Swapping residues in a minibinder against S-adenosylmethionine decarboxylase

The target is the S-adenosylmethionine decarboxylase proenzyme from the Parcubacteria group.

Target sequence: MKQHRPASPGPRKQTASHFGLHLTLDGYLCNPKTLGDMAHVSGALRELPERLGMRRLIPPYAIEVASNNRKDPGGLSGFVIIQDSHISVRAFPARRFVSIDVYSCRNFNTRLAVAYFRRTFGIRKVETNLVVRGREYPERDFR

Starting binder sequence: MRPLEDYDKYFIEYNTQYDPKAGRTILTVKVWPADSDDEDDVKVYYFFYNGEDLDDIFARVLALQ

Predicted complex (target, then binder):
Amino acid sequence: MKQHRPASPGPRKQTASHFGLHLTLDGYLCNPKTLGDMAHVSGALRELPERLGMRRLIPPYAIEVASNNRKDPGGLSGFVIIQDSHISVRAFPARRFVSIDVYSCRNFNTRLAVAYFRRTFGIRKVETNLVVRGREYPERDFR
Amino acid sequence: MRPLEDYDKYFIEYNTQYDPKAGRTILTVKVWPADSDDEDDVKVYYFFYNGEDLDDIFARVLALQ
């Protein structure tokens, strides 16, 4: 495949009137020991908000989830509520896979977030999307 | 299937997005040296994506490094 050149029209960041930014991250070929370690997953949910300048509103909450179908072999699920929205992690050690949401109504350093999770879970390749949310978010209250 | 050691030196970050102007899906592939977080070290490649095996595309990109 011979392709080059900048076509480059990813989603454009909106003006200050949109609601927020949603980074999705799906990591493949991860280190399964880190994905299956509750303290490690909870620690990441505690630490990343601080590195991004986000305020946690609750301690991270994470649980073990048993396998409940052929698609979901079980693993760890956790989240943390931040002042500007949330961060969530779904870790599947048996598939060496992690699925992550970082959602904030403030801009944040997405590169730092990707690099952090890459190191945290030993991710070898990652699928990322950045979505501008709430393009019609009102600038003022109703009534 | 590509050997895991292909990823020892490089980290692959990718996404796909439909481009309505081109009427096609764009695959963006970013290649990071495994030991760097410096944005100046990242190489970015763009492809029109038609459902090919992504690992074949990644192998060709890694071979360019």

Structures and outcomes here are computed rather than measured, with each effect judged by comparing predicted interfaces.

1. Q: What does the swap E5P do in a loop near the binder's N-terminus? A: Predicted affinity increases, and this mutant becomes the parent sequence, the base for further swaps. Neither residue holds a steady contact with the target, so the contacts do not explain the gain. Proline may help by stiffening the loop.

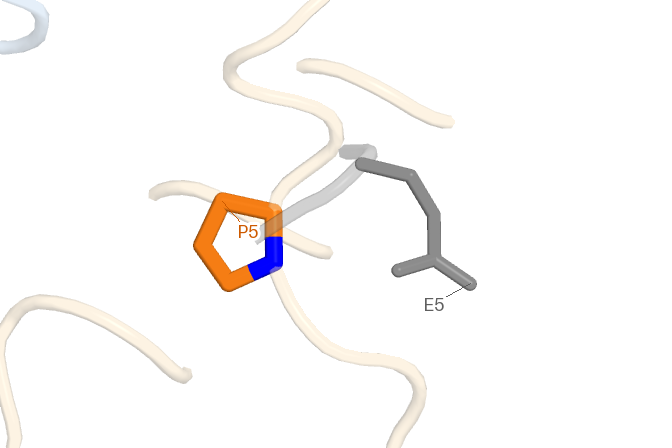
E5P, with the old binder laid onto the new pose, the old side chain gray and the new one orange; target residues, blue when drawn, are out of range here. Each close-up shows one of several predicted models, with close polar atoms joined by dashes; the text follows the consensus of the predictions, so the two can differ.

2. Q: How does Y7D, further along that loop, compare with the parent sequence? A: It decreases predicted affinity and is dropped. The tyrosine rests against target L29, R124 and K125, whereas aspartate finds no lasting partner, and binder I12 loses its backbone hydrogen bond to target R124. A broad ring probably suits the leucine and the hydrocarbon stems of these basic residues better than a short acid does.

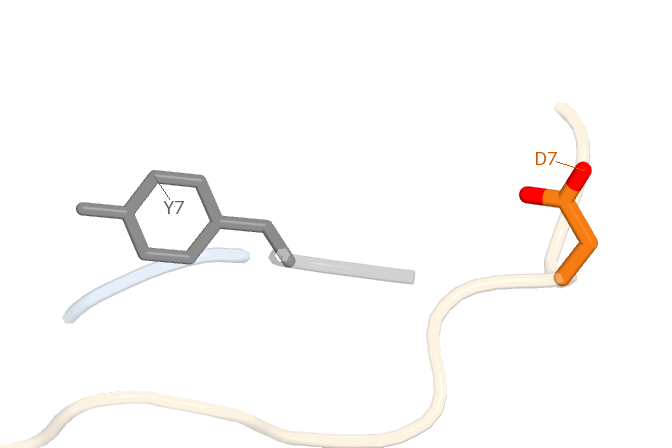
Y7D, with the old binder laid onto the new pose and no target residue near enough to draw.

3. Q: What happens with the loop swaps Y7M and D8E together? A: Predicted affinity decreases sharply, so neither is kept. Methionine touches target R124 and makes a backbone hydrogen bond to it, but misses target L29 and K125. Binder D8 forms a salt bridge with that arginine, while E8 only grazes it. Either loss could contribute.

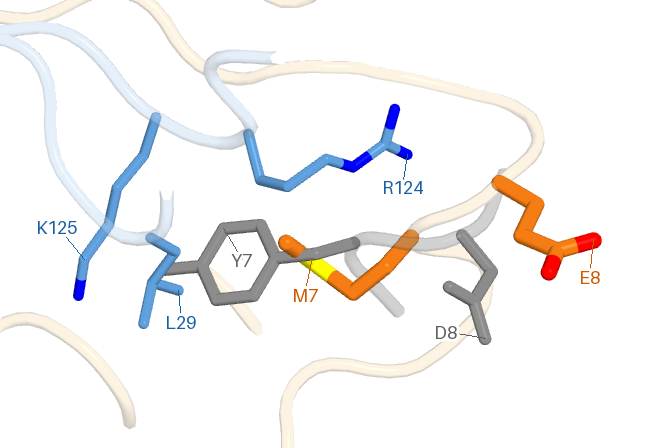
Y7M and D8E beside target L29, R124 and K125.

4. Q: What follows from A34Q in a loop and V61I in the helix? A: Predicted affinity is about the same, and the parent sequence stays. Binder Q34 keeps the backbone hydrogen bond to target R118 and adds one from its side chain, to no evident benefit. Binder position 61 has no stable contact in either form.

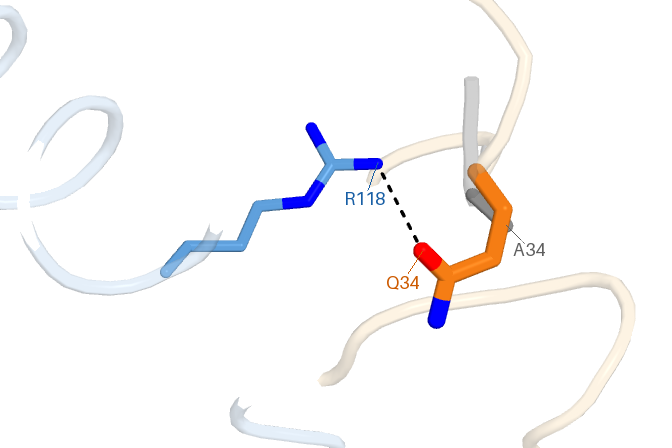
A34Q next to target R118.

5. Q: What is the effect of the helix swap I57K? A: There is little change in predicted affinity, and the swap is not retained. Isoleucine lies against target M1, and lysine gives that up. Binder Y45, Y46 and F47 also lose contacts with the target's N-terminal tail, which suggests that the tail contributes little.

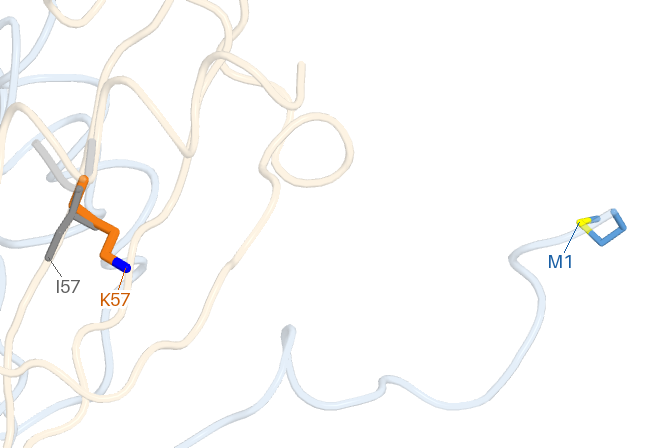
I57K with target M1.

6. Q: How does V44S fare in the binder's third strand? A: It leaves predicted affinity roughly level and is set aside. Valine only brushes target Q3 and serine makes no steady contact, so there seems to be little to lose.

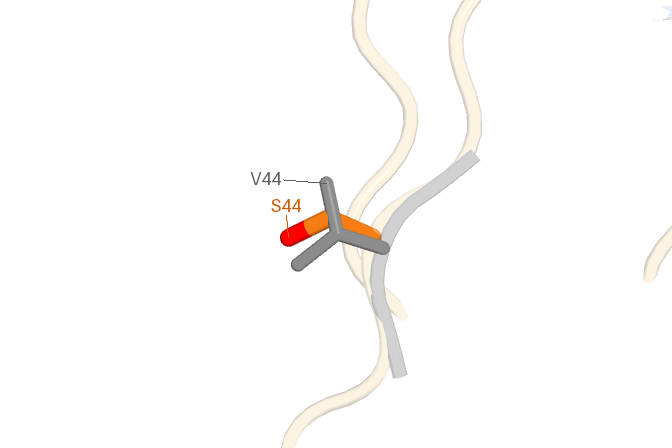
V44S, with no target residue close enough to show.

7. Q: What does I57V do in the helix? A: Predicted affinity holds steady, and the parent sequence keeps isoleucine. Both side chains meet target M1. Since keeping this contact with valine and losing it with lysine come out alike, it appears dispensable.

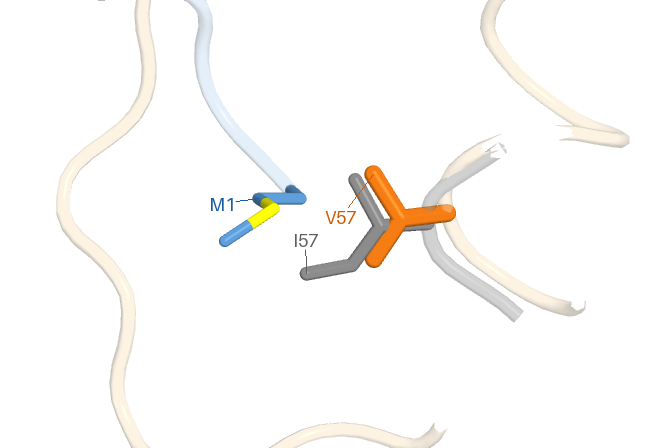
I57V beside target M1.

8. Q: What comes of pairing Y14R in the first strand with F47Y in the third? A: A large decrease in predicted affinity rules the pair out. In the parent sequence, binder Y14 sits against target Y28, V126 and E127 and shares backbone hydrogen bonds with target V126 and T128, while binder F47 touches target M1, K2 and Q3. The mutant cannot be placed reliably, so its contacts are unknown. Losing the ring where the strands pair is a plausible cause, but the swaps are not separated.

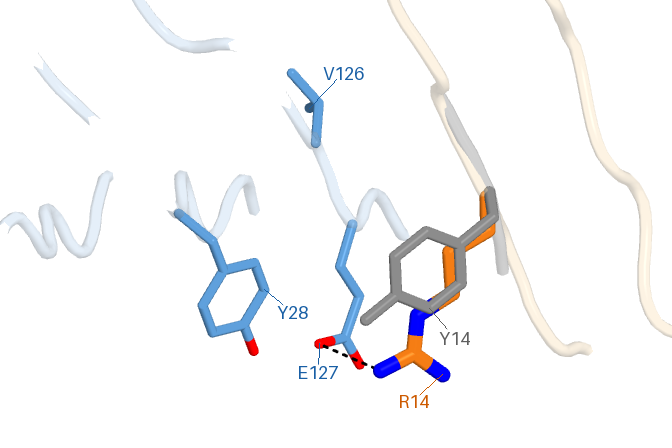
Y14R with target Y28, V126 and E127.

9. Q: And I12E, also in the first strand? A: Predicted affinity decreases steeply, and the swap is discarded. Binder I12 pairs its backbone with target R124 and V126 and leans on target K125. With glutamate, no trustworthy binding arrangement emerges, despite the positive charges nearby. Its charge and weaker preference for strands may unsettle the pairing.

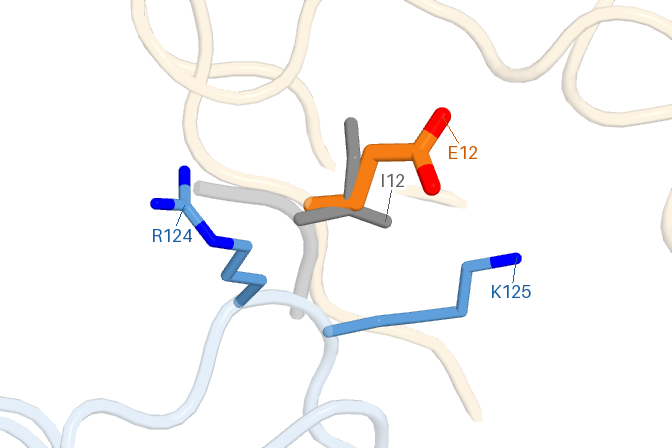
I12E with target R124 and K125.

10. Q: What results from D8F in a loop plus W32E in the second strand? A: Predicted affinity hardly moves, so the parent sequence stands. Binder position 8 trades a salt bridge with target R124 for packing, while position 32 trades packing against target R111 for salt bridges with target R111 and R118. Binder F11 and I12 lose some contacts too. Gains and losses may cancel.

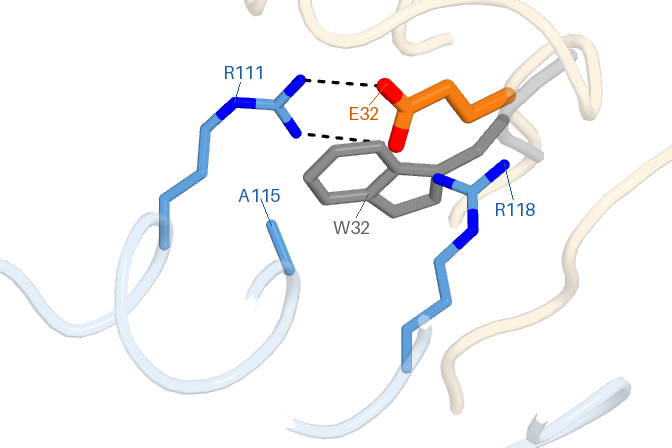
W32E among target R111, A115 and R118.

11. Q: How does the mutant carrying Y14L in the first strand and V61Y in the helix perform? A: Its predicted affinity decreases greatly, and it is dropped. The complex is too uncertain to read new contacts from. Binder V61 has no steady target partner, so suspicion falls on losing the Y14 ring from target Y28, V126 and E127, although a bulky tyrosine could also disturb the binder's helix.

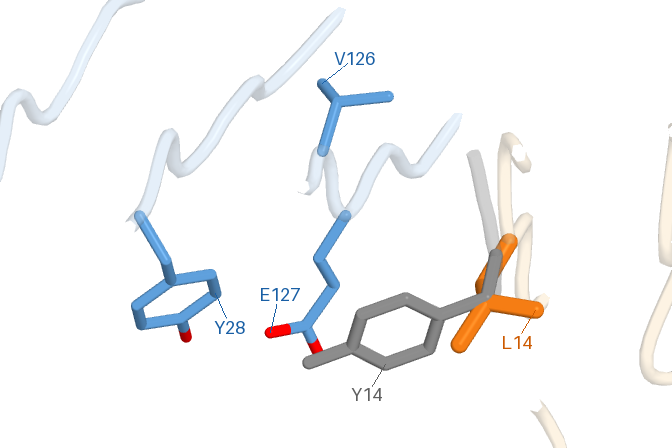
Y14L with target Y28, V126 and E127.

12. Q: What do I12W in the first strand and S36D in a loop do together? A: They leave predicted affinity much as it is and are not carried forward. Tryptophan preserves the backbone bonds to target R124 and V126 and the contact with target K125, while binder position 36 loses a faint touch on target R118. The binder shifts, with F11 losing some packing as Y14, W32 and E39 gain contacts. A large hydrophobic residue seems tolerable at position 12 when the pairing survives.

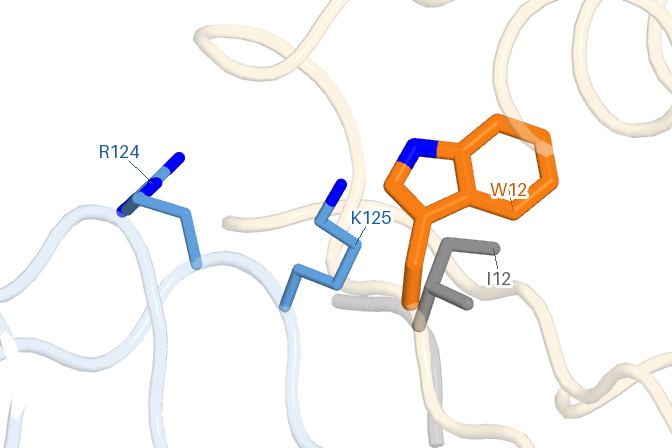
I12W beside target R124 and K125.

13. Q: What about Y46N in the third strand? A: Predicted affinity is essentially unchanged, and tyrosine stays. Binder Y46 lies against target H4 and shares a backbone hydrogen bond with it. Asparagine does neither, and binder Y45 and F47 lose tail contacts too, again implying that the target's tail matters little.

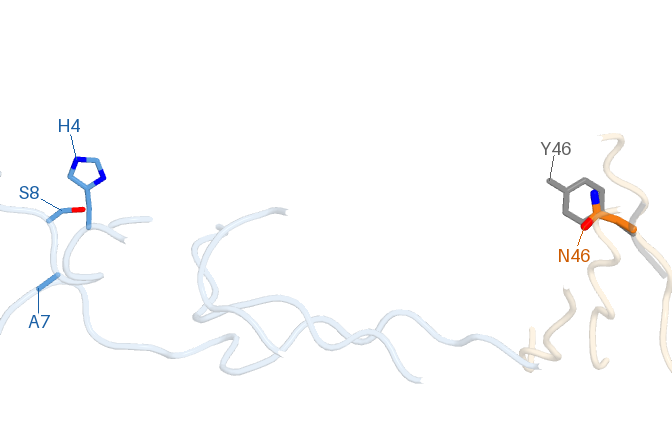
Y46N with target H4, A7 and S8.

14. Q: How do Q17L in the first strand and D37E in a loop affect the design? A: No clear change in predicted affinity appears, and neither is adopted. Binder E37 keeps the salt bridge to target R119 and adds packing against target A115 and R119, apparently too little to matter. Binder position 17 makes no lasting contact before or after.

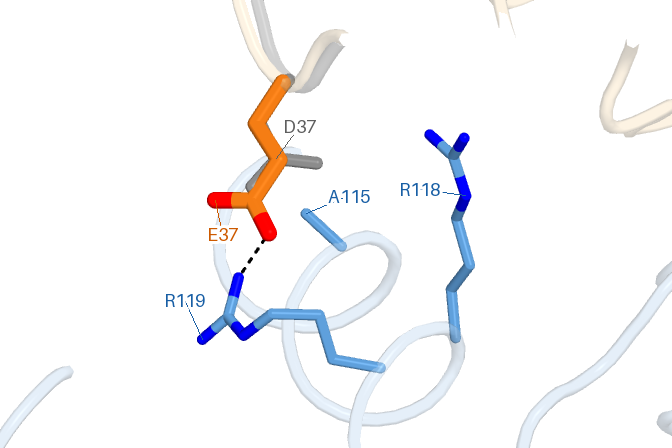
D37E near target A115, R118 and R119.

15. Q: What does F11Q do in the first strand? A: It brings a large decrease in predicted affinity, so phenylalanine remains. The ring nestles among target V114, R118, I123, R124, K125 and V126, of which glutamine reaches only R124. Binder A34 also loses its backbone bond to target R118. A polar amide is probably a poor filler for this largely nonpolar patch between the target's helix and strand.

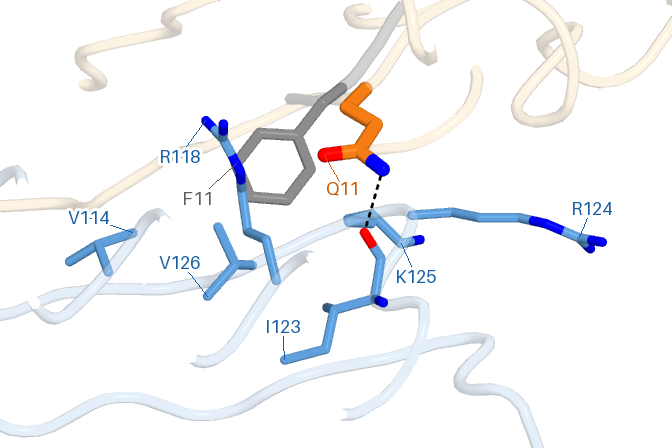
F11Q with target V114, R118, I123, R124, K125 and V126.

16. Q: How does the loop swap Y7E turn out? A: Predicted affinity decreases markedly, and the swap is rejected. Glutamate makes a backbone hydrogen bond to target R124 but replaces none of the tyrosine's packing against target L29, R124 and K125. As with Y7D, binder I12 loses its backbone bond to target R124, so the ring may also steady that end of the paired strands.

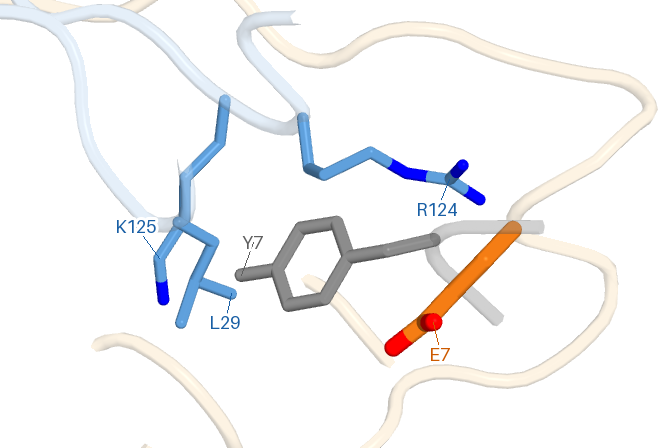
Y7E beside target L29, R124 and K125.

17. Q: What happens when P3L in the N-terminal loop joins V44T in the third strand? A: Predicted affinity increases, and both swaps enter the parent sequence. Binder position 3 has no steady target contact either way, and threonine, like valine, only skims target Q3. Elsewhere, binder A34 gains a backbone hydrogen bond to target R119. The local contacts offer no explanation, and neither swap can be credited alone.

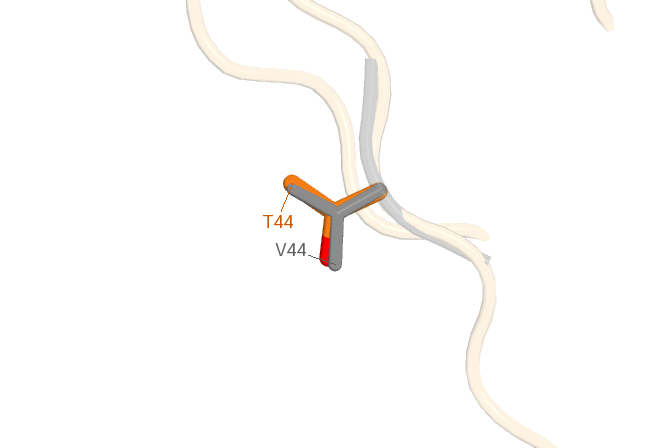
V44T, with no target residue within drawing range.

18. Q: What is the outcome of I12Y in the first strand with R60F in the helix? A: The pair decreases predicted affinity heavily and is not kept. In the parent sequence, binder I12 bonds to the backbone of target R124 and V126, whereas binder R60 scarcely reaches target M1. The mutant has no dependable placement. Since tryptophan is tolerated at position 12, bulk alone is an unlikely reason, and either swap could be responsible.

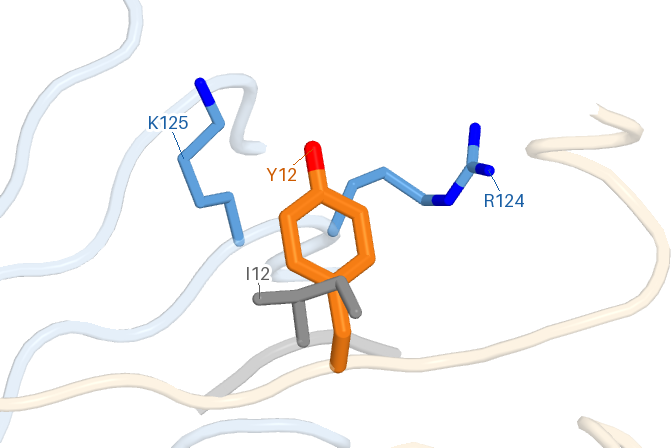
I12Y with target R124 and K125.

19. Q: What does W32F do in the second strand? A: It increases predicted affinity and joins the parent sequence. Tryptophan rests on target A115, while phenylalanine only lightly touches target R111 and R118. Binder Y14 gains packing with target K125 and a hydrogen bond to target E127, though binder F11 loses target V114 and K125, and binder D37 loses a salt bridge to target R118. The smaller ring may let the first strand settle more favorably.

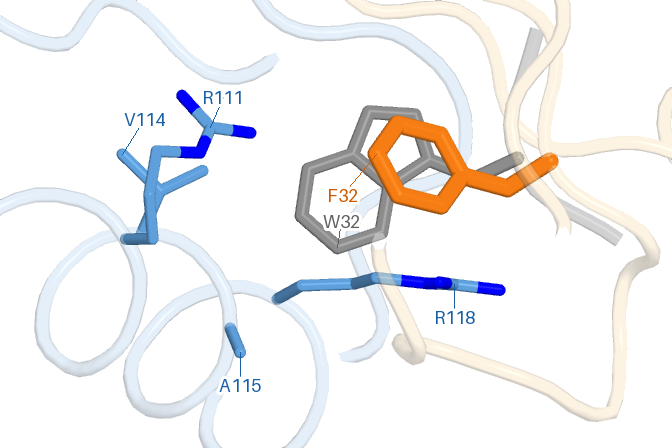
W32F among target R111, V114, A115 and R118.

The best design overall carries P3L, E5P, W32F and V44T, and its predicted affinity is far higher than that of the starting binder.

Final binder sequence: MRLLPDYDKYFIEYNTQYDPKAGRTILTVKVFPADSDDEDDVKTYYFFYNGEDLDDIFARVLALQ

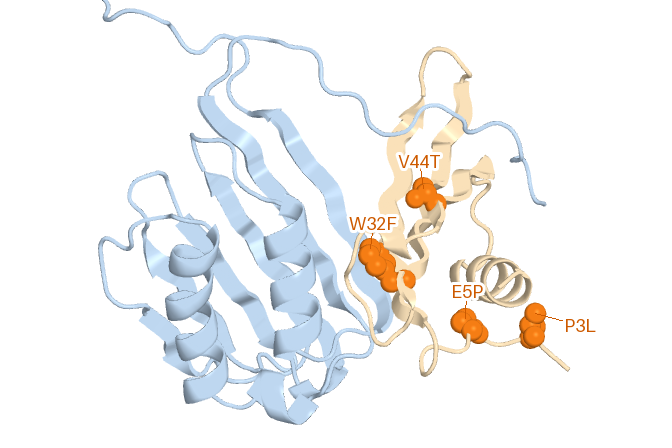
The whole final complex, with the target pale blue, the binder pale orange and the side chains that differ from the start as orange spheres.

What does this target want from a binder? The predictions favor a strand that pairs with target R124 to T128 through the backbones of binder I12 and Y14, supported by aromatic side chains. Binder F11 fills the patch around target R118, I123 and V126, and binder Y7 covers target L29, R124 and K125. Tyrosine also appears preferred at binder position 14, against target Y28 and E127, though that evidence comes only from double swaps. Position 12 suits a hydrophobic residue such as isoleucine or tryptophan, and position 32 favors phenylalanine over tryptophan.

Around this core, the modelled binder sets acids against the target's basic residues: binder E13 and E39 meet target R111, binder D37 meets target R119, and binder D55 meets target K125. Even so, the predictions argue against acids at binder positions 7 and 12, and against trading the F11 ring for a polar side chain. Contacts with the target's N-terminal tail, and extra ones from binder positions 34 and 37, make little difference to predicted affinity.